The target was a bacterial SRPBCC domain-containing protein.

Target sequence: MRLEGEDDDGRDGCRGKAVVRREIITAIDIVARPECVWAVLLDFPAYGEWNPFIRRIEGVARMGEVLRVSMQIAKGRPMTFRPRVQAAESPRKLCWLGHLGLPGLFDGEHYFQLTALPSGLTRFTHGERFSGLLAGLFAARMMGPTEAAFVAMNEALRQRAEAQDAARGAHDP

Starting minibinder sequence: SPQDEEENAMLRTQTKEAMAMLKMVKEKGNQAALKKFAAKVYKHLKANESKLIPEELAFMEETRRIANA

A model of the two together, with the target as the first chain:
Amino acid sequence: MRLEGEDDDGRDGCRGKAVVRREIITAIDIVARPECVWAVLLDFPAYGEWNPFIRRIEGVARMGEVLRVSMQIAKGRPMTFRPRVQAAESPRKLCWLGHLGLPGLFDGEHYFQLTALPSGLTRFTHGERFSGLLAGLFAARMMGPTEAAFVAMNEALRQRAEAQDAARGAHDP
Amino acid sequence: SPQDEEENAMLRTQTKEAMAMLKMVKEKGNQAALKKFAAKVYKHLKANESKLIPEELAFMEETRRIANA
């Protein structure tokens, strides 16, 4: 980010951008198998039923596809994005890159990652890397509320995935 | 054409969001950030000038003035 004046080594890297100036990272351990967590995460039509942060998401989770994502942070106005999928590696990773207004003004690389843990548990990592001309201006004000929204989504995902996995386990002979 | 309609809808959305962002930058940002923001928006709108509706043409002029202030 040239506006922030640091860490410009001149290239987009393996992280999707050469310069990542601000990042939110959250995680939660879920007592459910990774495939169960993934099934909830990819069931886009059901998001409005459980997800307090991503109220609506449409499209195909495939590299290069453009999604339509509606997000609400606390009592703020709903915001709709058209991010492009940067990674969709079932059942481990879904990542997309979006922006407010025009690309380069305020960009966000949003990612979900599942890590299988012993005993069938799953670690869900939920993060976003912010960049663009206005990242320094807006990130400082948006980081706290955005992190809270991520944590709320993580908890809702855990509750739904654990309920669904437990119900499947109760019926398995 | 369906492609032209989709492109115009995207431009409408991008421009409305940029208008809202300009408002926030004016309230919260410094003059250097405001000028850089306006310059970037102006270049995009100018490149799509033939597709702009009257409200967006007025916004393009506003961004030009801010960028050159």
């Amino acid at each position: 980010m040239r506006l922030e004046g640091e860490d410009d080594d001149g290239r987009d890297g393996c992280r999707g951008k050469a310069v990542v100036r601000r990042e939110i990272i959250t995680a939660i351990d879920i007592v459910a198998r990774p495939e169960c967590v993934w099934a909830v995460l990819l069931d886009f039509p059901a998001y409005g039923e459980w997800n307090p942060f991503i109220r609506r998401i449409e499209g195909v989770a495939r590299m290069g596809e453009v999604l339509r994502v509606s997000m609400q942070i606390a009592k703020g106005r709903p915001m709709t994005f058209r991010p492009r999928v940067q990674a969709a590696e079932s059942p481990r990773k879904l990542c997309w890159l979006g922006h407010l207004g025009l690309p380069g003004l305020f960009d966000g690389e949003h990612y979900f990652q599942l890590t299988a843990l012993p005993s069938g548990l799953t670690r869900f990592t939920h993060g976003e890397r912010f960049s663009g001309l206005l990242a320094g201006l807006f990130a400082a004000r948006m980081m706290g509320p955005t992190e809270a929204a991520f944590v709320a989504m993580n908890e809702a995902l855990r509750q739904r995935a654990e309920a669904q996995d437990a119900a499947r386990g109760a019926h398995d002979p | 054409s369906p492609q032209d309609e989709e492109e115009n809808a995207m431009l409408r959305t991008q421009t409305k969001e940029a208008m809202a962002m300009l408002k926030m930058v004016k309230e919260k940002g410094n003059q250097a950030a405001l000028k850089k923001f306006a310059a970037k928006v102006y270049k995009h709108l100018k490149a799509n000038e033939s597709k702009l509706i009257p409200e967006e043409l007025a916004f393009m002029e506003e961004t030009r003035r801010i960028a050159n202030a």

Every structure and binding effect described here was computed, and none was measured.

The first variant carried Glu17Gly, in the binder's first helix. The starting design had no reliable pose on the target, so Glu17 had no assignable partners. The substitution was predicted to leave stability about unchanged, and the start remained the incumbent. The variant's placement was also uncertain, which left little to interpret.

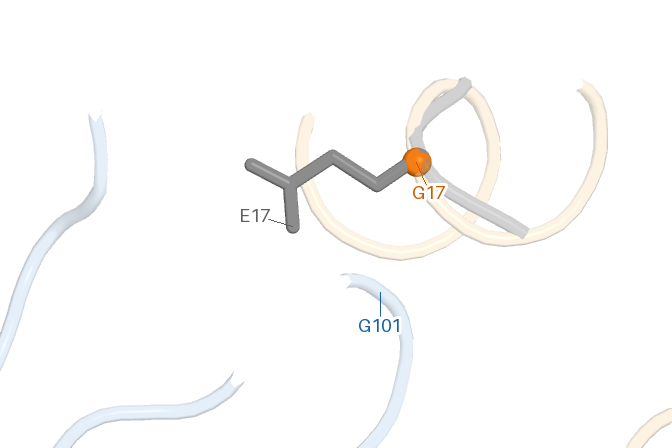
Glu17Gly near target Gly101, with the old binder laid onto the new pose, the old side chain gray, the new residue orange and the target blue. Throughout, dashed lines are the polar contacts of just the one model drawn; the description keeps to bonds found in a majority of the models.

Phe37Gln replaced an aromatic residue of the second helix, whose partners were likewise unknown. This variant was expected to be a weaker binder and was set aside. No dependable pose emerged, although a polar amide may have been a poor substitute for a hydrophobic ring.

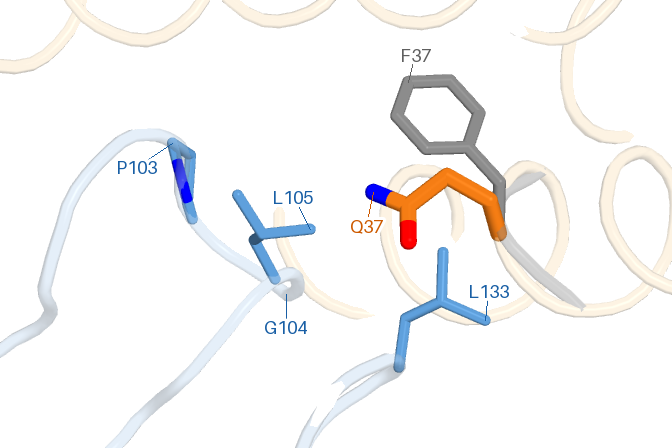
Phe37Gln with target Pro103, Gly104, Leu105 and Leu133, the old binder laid onto the new pose.

Lys28Ala shortened a first-helix side chain that also lacked defined contacts. It was predicted to stabilize the complex, and the variant became the incumbent. The binder now took a credible pose, with Ala28 against target Leu137. A methyl group probably suited that nonpolar neighbor better than a long, charged chain did.

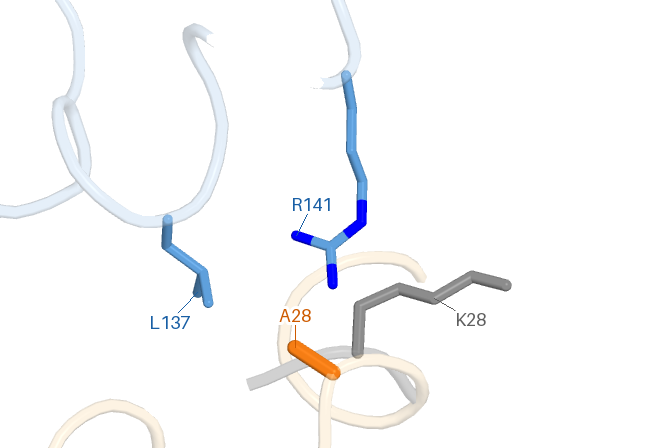
Lys28Ala beside target Leu137 and Arg141.

In a binder loop, Ile53Thr changed a residue with no persistent contact with the target. The result was expected to be a stronger binder and was carried forward. Thr53 made no lasting contact either, so the interface did not explain the gain.

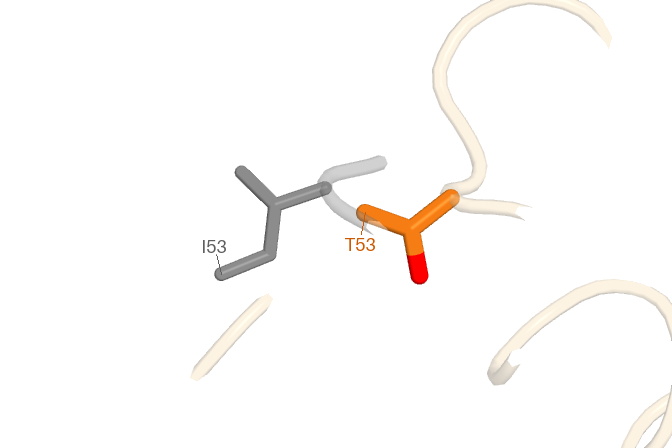
Ile53Thr, with no target residue near enough to draw.

Gln14Phe put an aromatic ring in the first helix, where the glutamine had rested against target Leu102. The prediction was a large destabilization of the complex, and Gln14 stayed. The binder could no longer be placed with confidence. A bulky, wholly nonpolar ring may have been hard to accommodate beside this target loop.

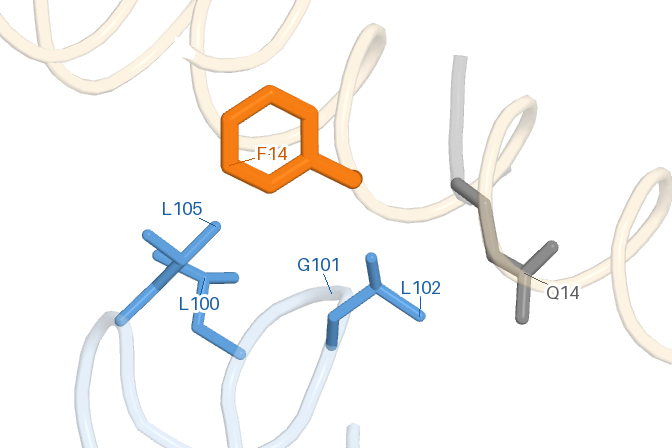
Gln14Phe with target Leu100, Gly101, Leu102 and Leu105.

One helical turn along, Ala18Gln lengthened a residue that had no regular target partner. This substitution was predicted to stabilize the complex and was kept. Gln18 lay against target Gly101, while binder Met10 gained contact with target Arg82 and binder Gln14 lost its packing against target Leu102. The longer side chain apparently reached a stretch of loop that alanine could not.

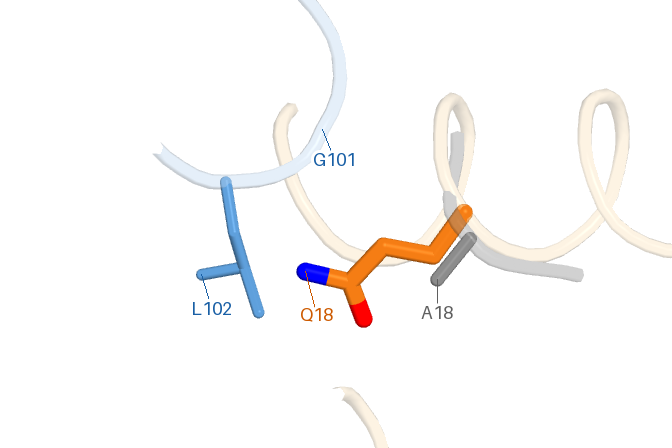
Ala18Gln beside target Gly101 and Leu102.

The next variant combined Met21His, Lys40Gln and His44Phe. In the first helix, Met21 had nestled among target Leu100, Leu105 and Phe138; in the second, Lys40 had met target Gly104 and Leu105, and His44 target Leu102. A much weaker binder was expected, and the incumbent stood. The pose became uncertain. A polar histidine among hydrophobic residues was a plausible cause, but the effects of the substitutions could not be separated.

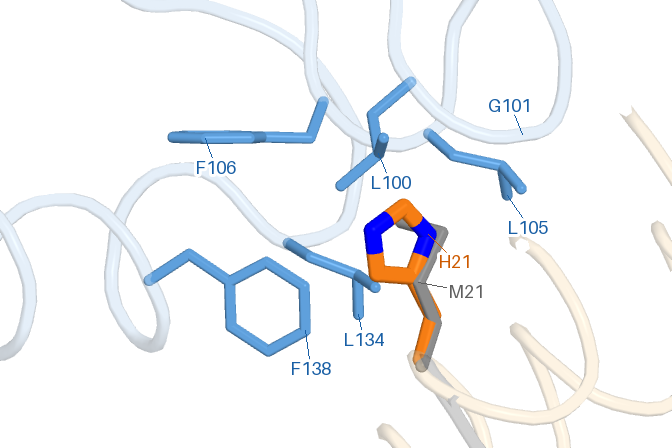
Met21His, laid onto the earlier pose, among target Leu100, Gly101, Leu105, Phe106, Leu134 and Phe138.

Lys40His alone then replaced the lysine lying along target Gly104 and Leu105. It was predicted to destabilize the complex severely and was dropped. His40 still touched target Leu105 but had exchanged target Gly104 for Leu133. Lysine's long, flexible chain probably followed the loop in a way that a short, rigid ring could not.

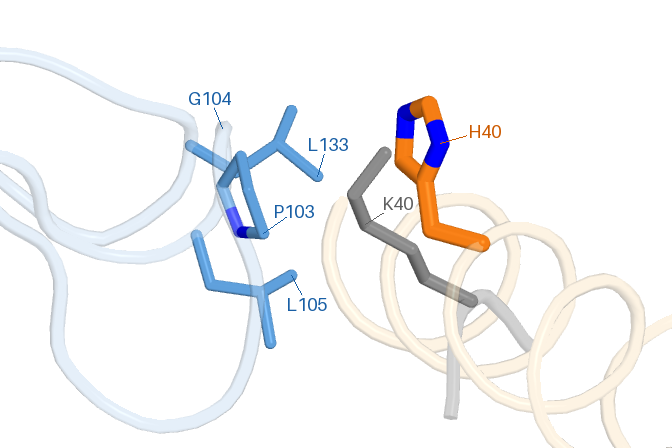
Lys40His with target Pro103, Gly104, Leu105 and Leu133.

His44Glu introduced an acid where the histidine had leaned on target Leu102. The variant was expected to be a far weaker binder, so His44 was retained. No trustworthy pose remained. A carboxylate was presumably a poor cover for the leucine's hydrocarbon surface.

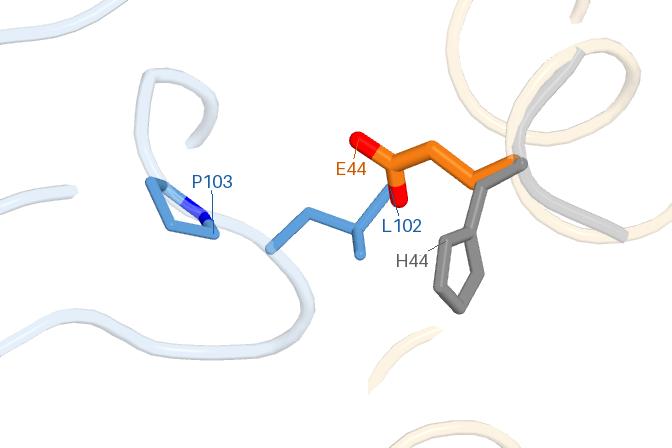
His44Glu, laid onto the earlier pose, near target Leu102 and Pro103.

Met24Ile, Ala33Leu and Thr53Ile came together. Met24, in the first helix, had contacted target Phe138 and Arg141; Ala33, in the second, had only grazed target Leu133 and Leu137; binder Thr53 had no steady partner. The combination was predicted to stabilize the complex and became the incumbent. Ile24 kept target Phe138 but not Arg141, Leu33 settled against target Leu133 and Leu134, and the restored Ile53 remained disengaged. Fuller hydrophobic packing by Leu33 was a likely contributor, though no variant isolated it.

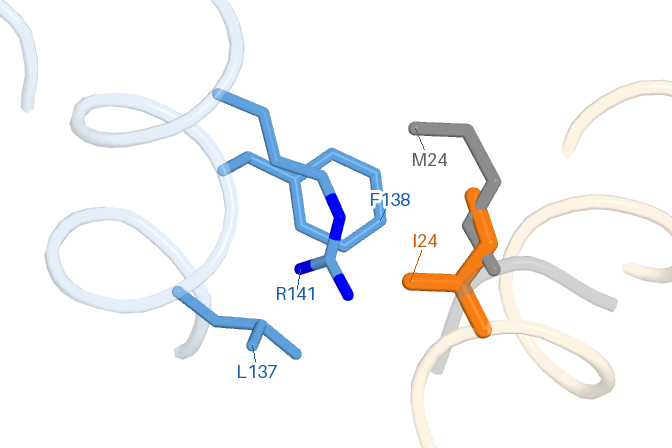
Met24Ile with target Leu137, Phe138 and Arg141.

Lys36Trp exchanged a second-helix lysine that lay against target Leu133. A large loss of stability was predicted, and the lysine stayed. The variant had no well-defined placement. Although its neighbor was hydrophobic, this position may have lacked room for a broad, rigid indole.

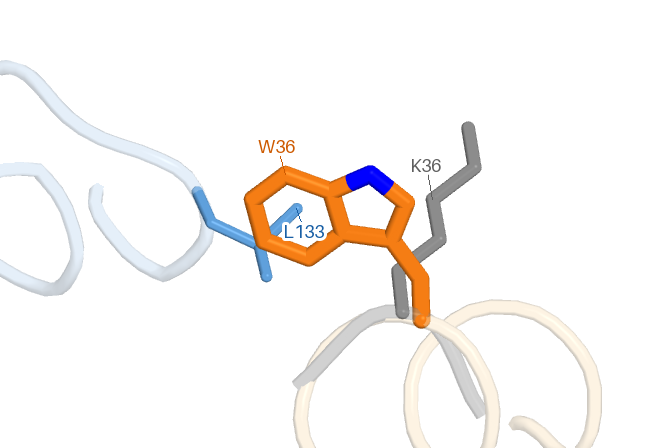
Lys36Trp, laid onto the earlier pose, beside target Leu133.

Another variant joined Glu6Lys, Leu33Val and Val41Ile. Glu6, in the first helix, had formed a salt bridge with target Arg82. In the second helix, Leu33 had covered target Leu133 and Leu134, and Val41 had brushed target Leu102 and Leu105. The set was expected to give a much weaker binder and was discarded. Lys6 had no steady partner, Val33 kept only target Leu133, and Ile41 pressed on target Leu102. Binder Met21 and Ile24 both lost target Phe138, with the methionine gaining target Gly101. Charge reversal and thinner hydrophobic packing could each have contributed.

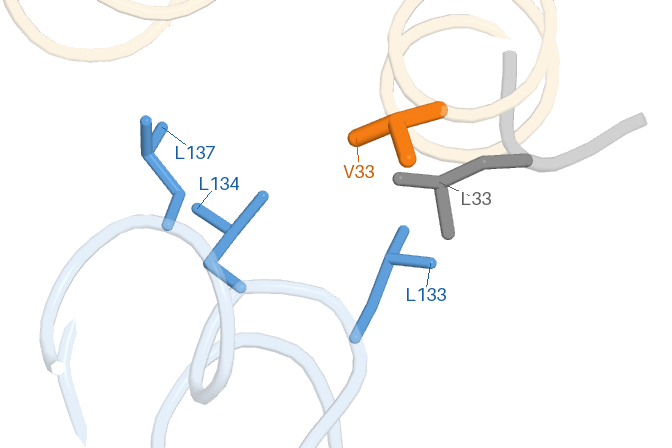
Leu33Val with target Leu133, Leu134 and Leu137.

Glu5Arg reversed the charge of a first-helix residue that did not consistently touch the target. Predicted stability was essentially the same, and the incumbent kept Glu5. Arg5 found no lasting partner either, which probably explained the indifference to charge.

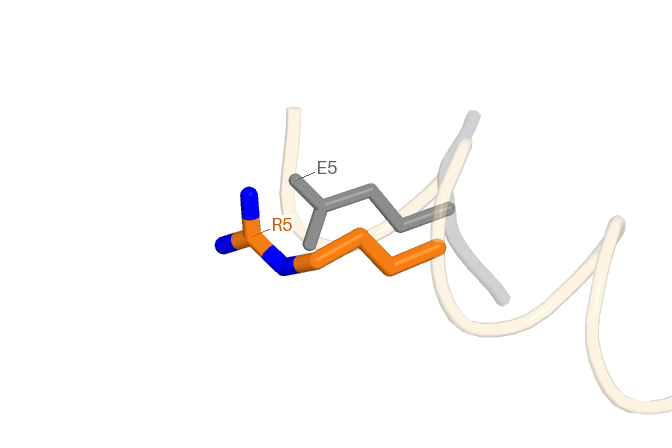
Glu5Arg, with no target residue close enough to show.

Gln14His altered a residue that by then only skimmed target His99 and Gly101. The variant was expected to be neither a stronger nor a weaker binder and was not adopted. His14 made the same glancing contacts. Histidine, smaller and more polar than phenylalanine, may have been easier to accommodate, although the surrounding binder had also changed since Gln14Phe.

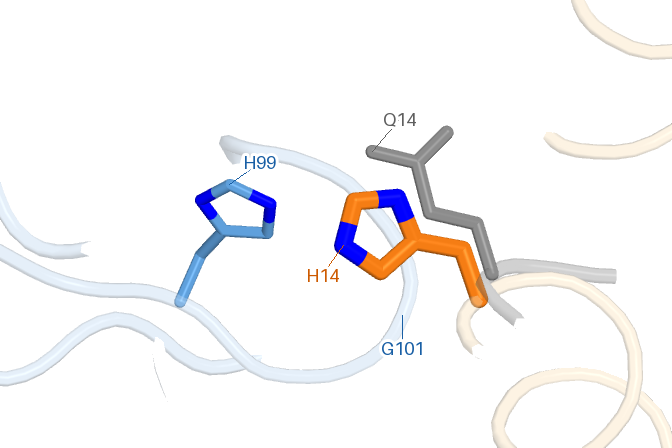
Gln14His near target His99 and Gly101.

Ile24Met, Glu27Lys and Phe37Leu were tried as a group. Ile24 had rested on target Phe138 and Phe37 on target Leu105 and Leu134, while Glu27, in the first helix, had no regular partner. Together they were predicted to destabilize the complex, and none was kept. Met24 only brushed target Leu134, Leu137 and Arg141, Lys27 stayed free, and Leu37 retained the ring's partners. Binder Met21 traded target Phe138 for Gly101, and binder Lys40 traded target Gly104 for Leu133. Uncovering target Phe138 may have mattered, but no single substitution could be blamed.

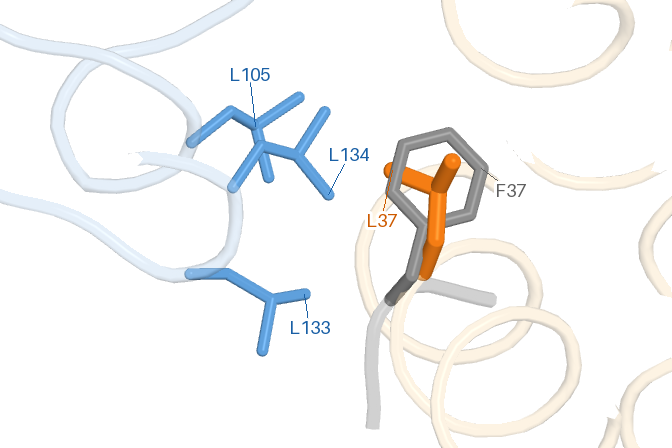
Phe37Leu with target Leu105, Leu133 and Leu134.

Gln18Asn removed a methylene from a side chain that lay against target Gly101 and hydrogen-bonded to its backbone. No appreciable change in stability was predicted, and Gln18 remained. Asn18 made only light contact with target Gly101, Leu102 and Leu105, which suggested that the hydrogen bond itself was dispensable.

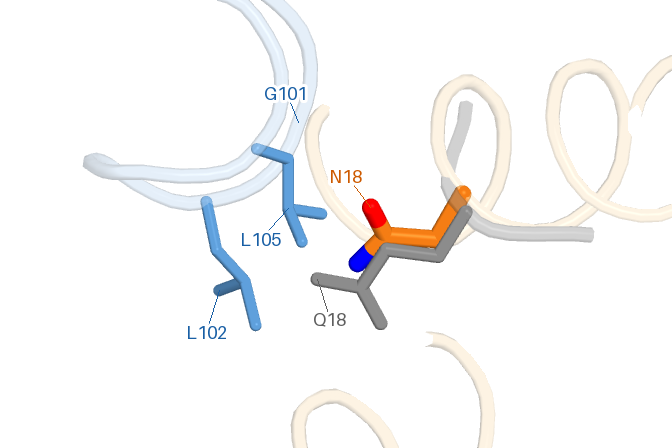
Gln18Asn near target Gly101, Leu102 and Leu105.

Phe37Ile, made alone, replaced the ring that spanned target Leu105 and Leu134. The expected result was a far weaker binder, and the incumbent held. Ile37 kept both partners and added target Leu133, while binder Gln18 gained target Leu102. However, binder Met21, Val25 and Ala28 lost target Phe138, Leu134 and Leu137, respectively. The β-branched side chain seemed to seat the binder differently, at the expense of first-helix packing.

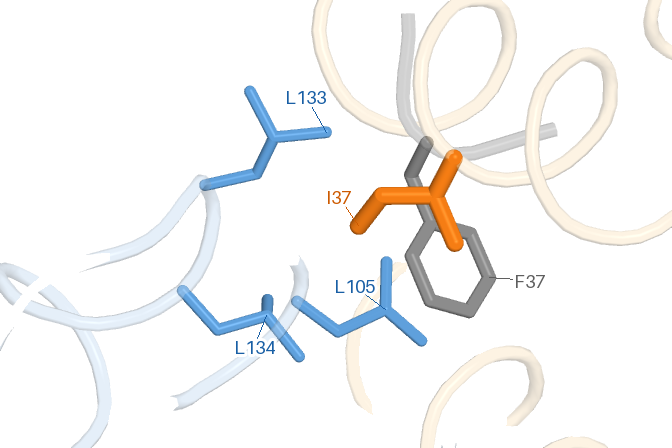
Phe37Ile with target Leu105, Leu133 and Leu134.

Glu6Leu, Ala28Val and Lys36Gly were introduced together. Glu6 had paired with target Arg82, Ala28 had touched target Leu137, and Lys36 had lain on target Leu133. The variant was predicted to destabilize the complex and was set aside. Leu6 lost the salt bridge, Val28 kept its partner, Gly36 scarcely reached target Leu133, and binder Ile24 lost target Phe138. The lost contacts and glycine's low helix propensity were all possible causes.

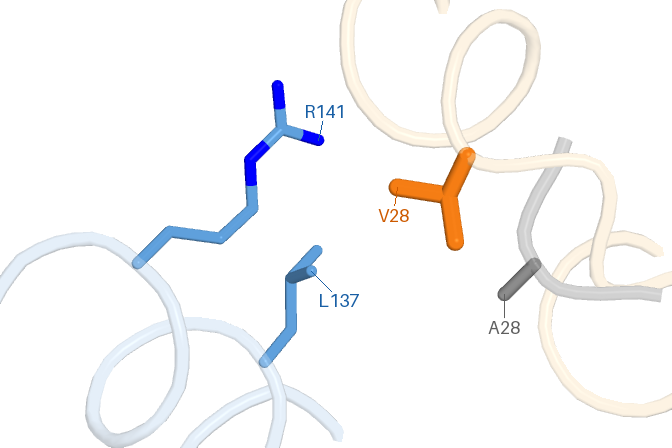
Ala28Val beside target Leu137 and Arg141.

The best design overall was the incumbent established by Met24Ile, Ala33Leu and Thr53Ile. It differed from the start by Ala18Gln, Met24Ile, Lys28Ala and Ala33Leu, position 53 having returned to isoleucine. It had a confidently modelled interface and was expected to be a far stronger binder than the start.

Final sequence: SPQDEEENAMLRTQTKEQMAMLKIVKEAGNQALLKKFAAKVYKHLKANESKLIPEELAFMEETRRIANA

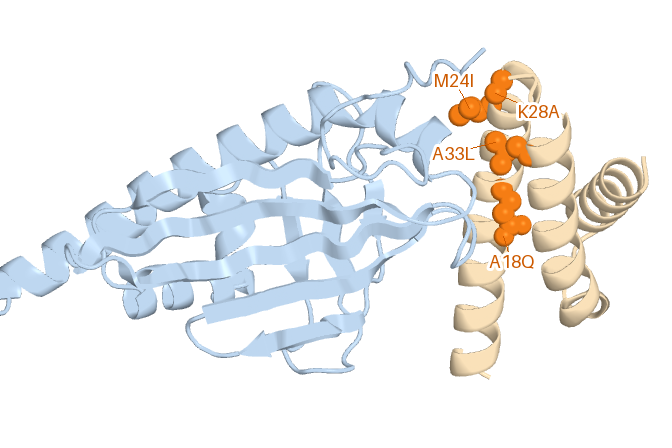
The whole final complex, with the target pale blue, the binder pale orange and the side chains that differ from the start as orange spheres.

The predictions favored a binder whose two helices covered the target's leucine-rich surface with closely fitted side chains. In the first helix, this meant a flexible, nonpolar Met21 among target Leu100, Leu105, Leu134 and Phe138, aliphatic Ile24 and Val25 against target Phe138 and Leu134, respectively, and a small Ala28 against target Leu137. In the second, it meant Leu33 on target Leu133 and Leu134, and an aromatic Phe37 on target Leu105 and Leu134. Flexible lysines suited binder positions 36 and 40, the former beside target Leu133 and the latter along target Leu102, Gly104 and Leu105, while binder His44 also covered target Leu102.

Polar contacts completed the favored interface. An amide side chain served at binder position 18, and both Gln18 and Glu17 hydrogen-bonded to the backbone of target Gly101, though Glu17 was varied only before a reliable pose existed. The binder's acidic Glu6 paired with target Arg82, with binder Met10 packed alongside.

Single substitutions argued against lysine at binder position 28, phenylalanine at 14, tryptophan at 36, glutamine or isoleucine at 37, histidine at 40 and glutamate at 44. The case against replacing Glu6 or Met21, or shortening Leu33, rested only on combined variants. Loss of packing on target Phe138 recurred among designs predicted to bind more weakly, so the predictions favored side chains that fitted their own site while keeping that ring covered.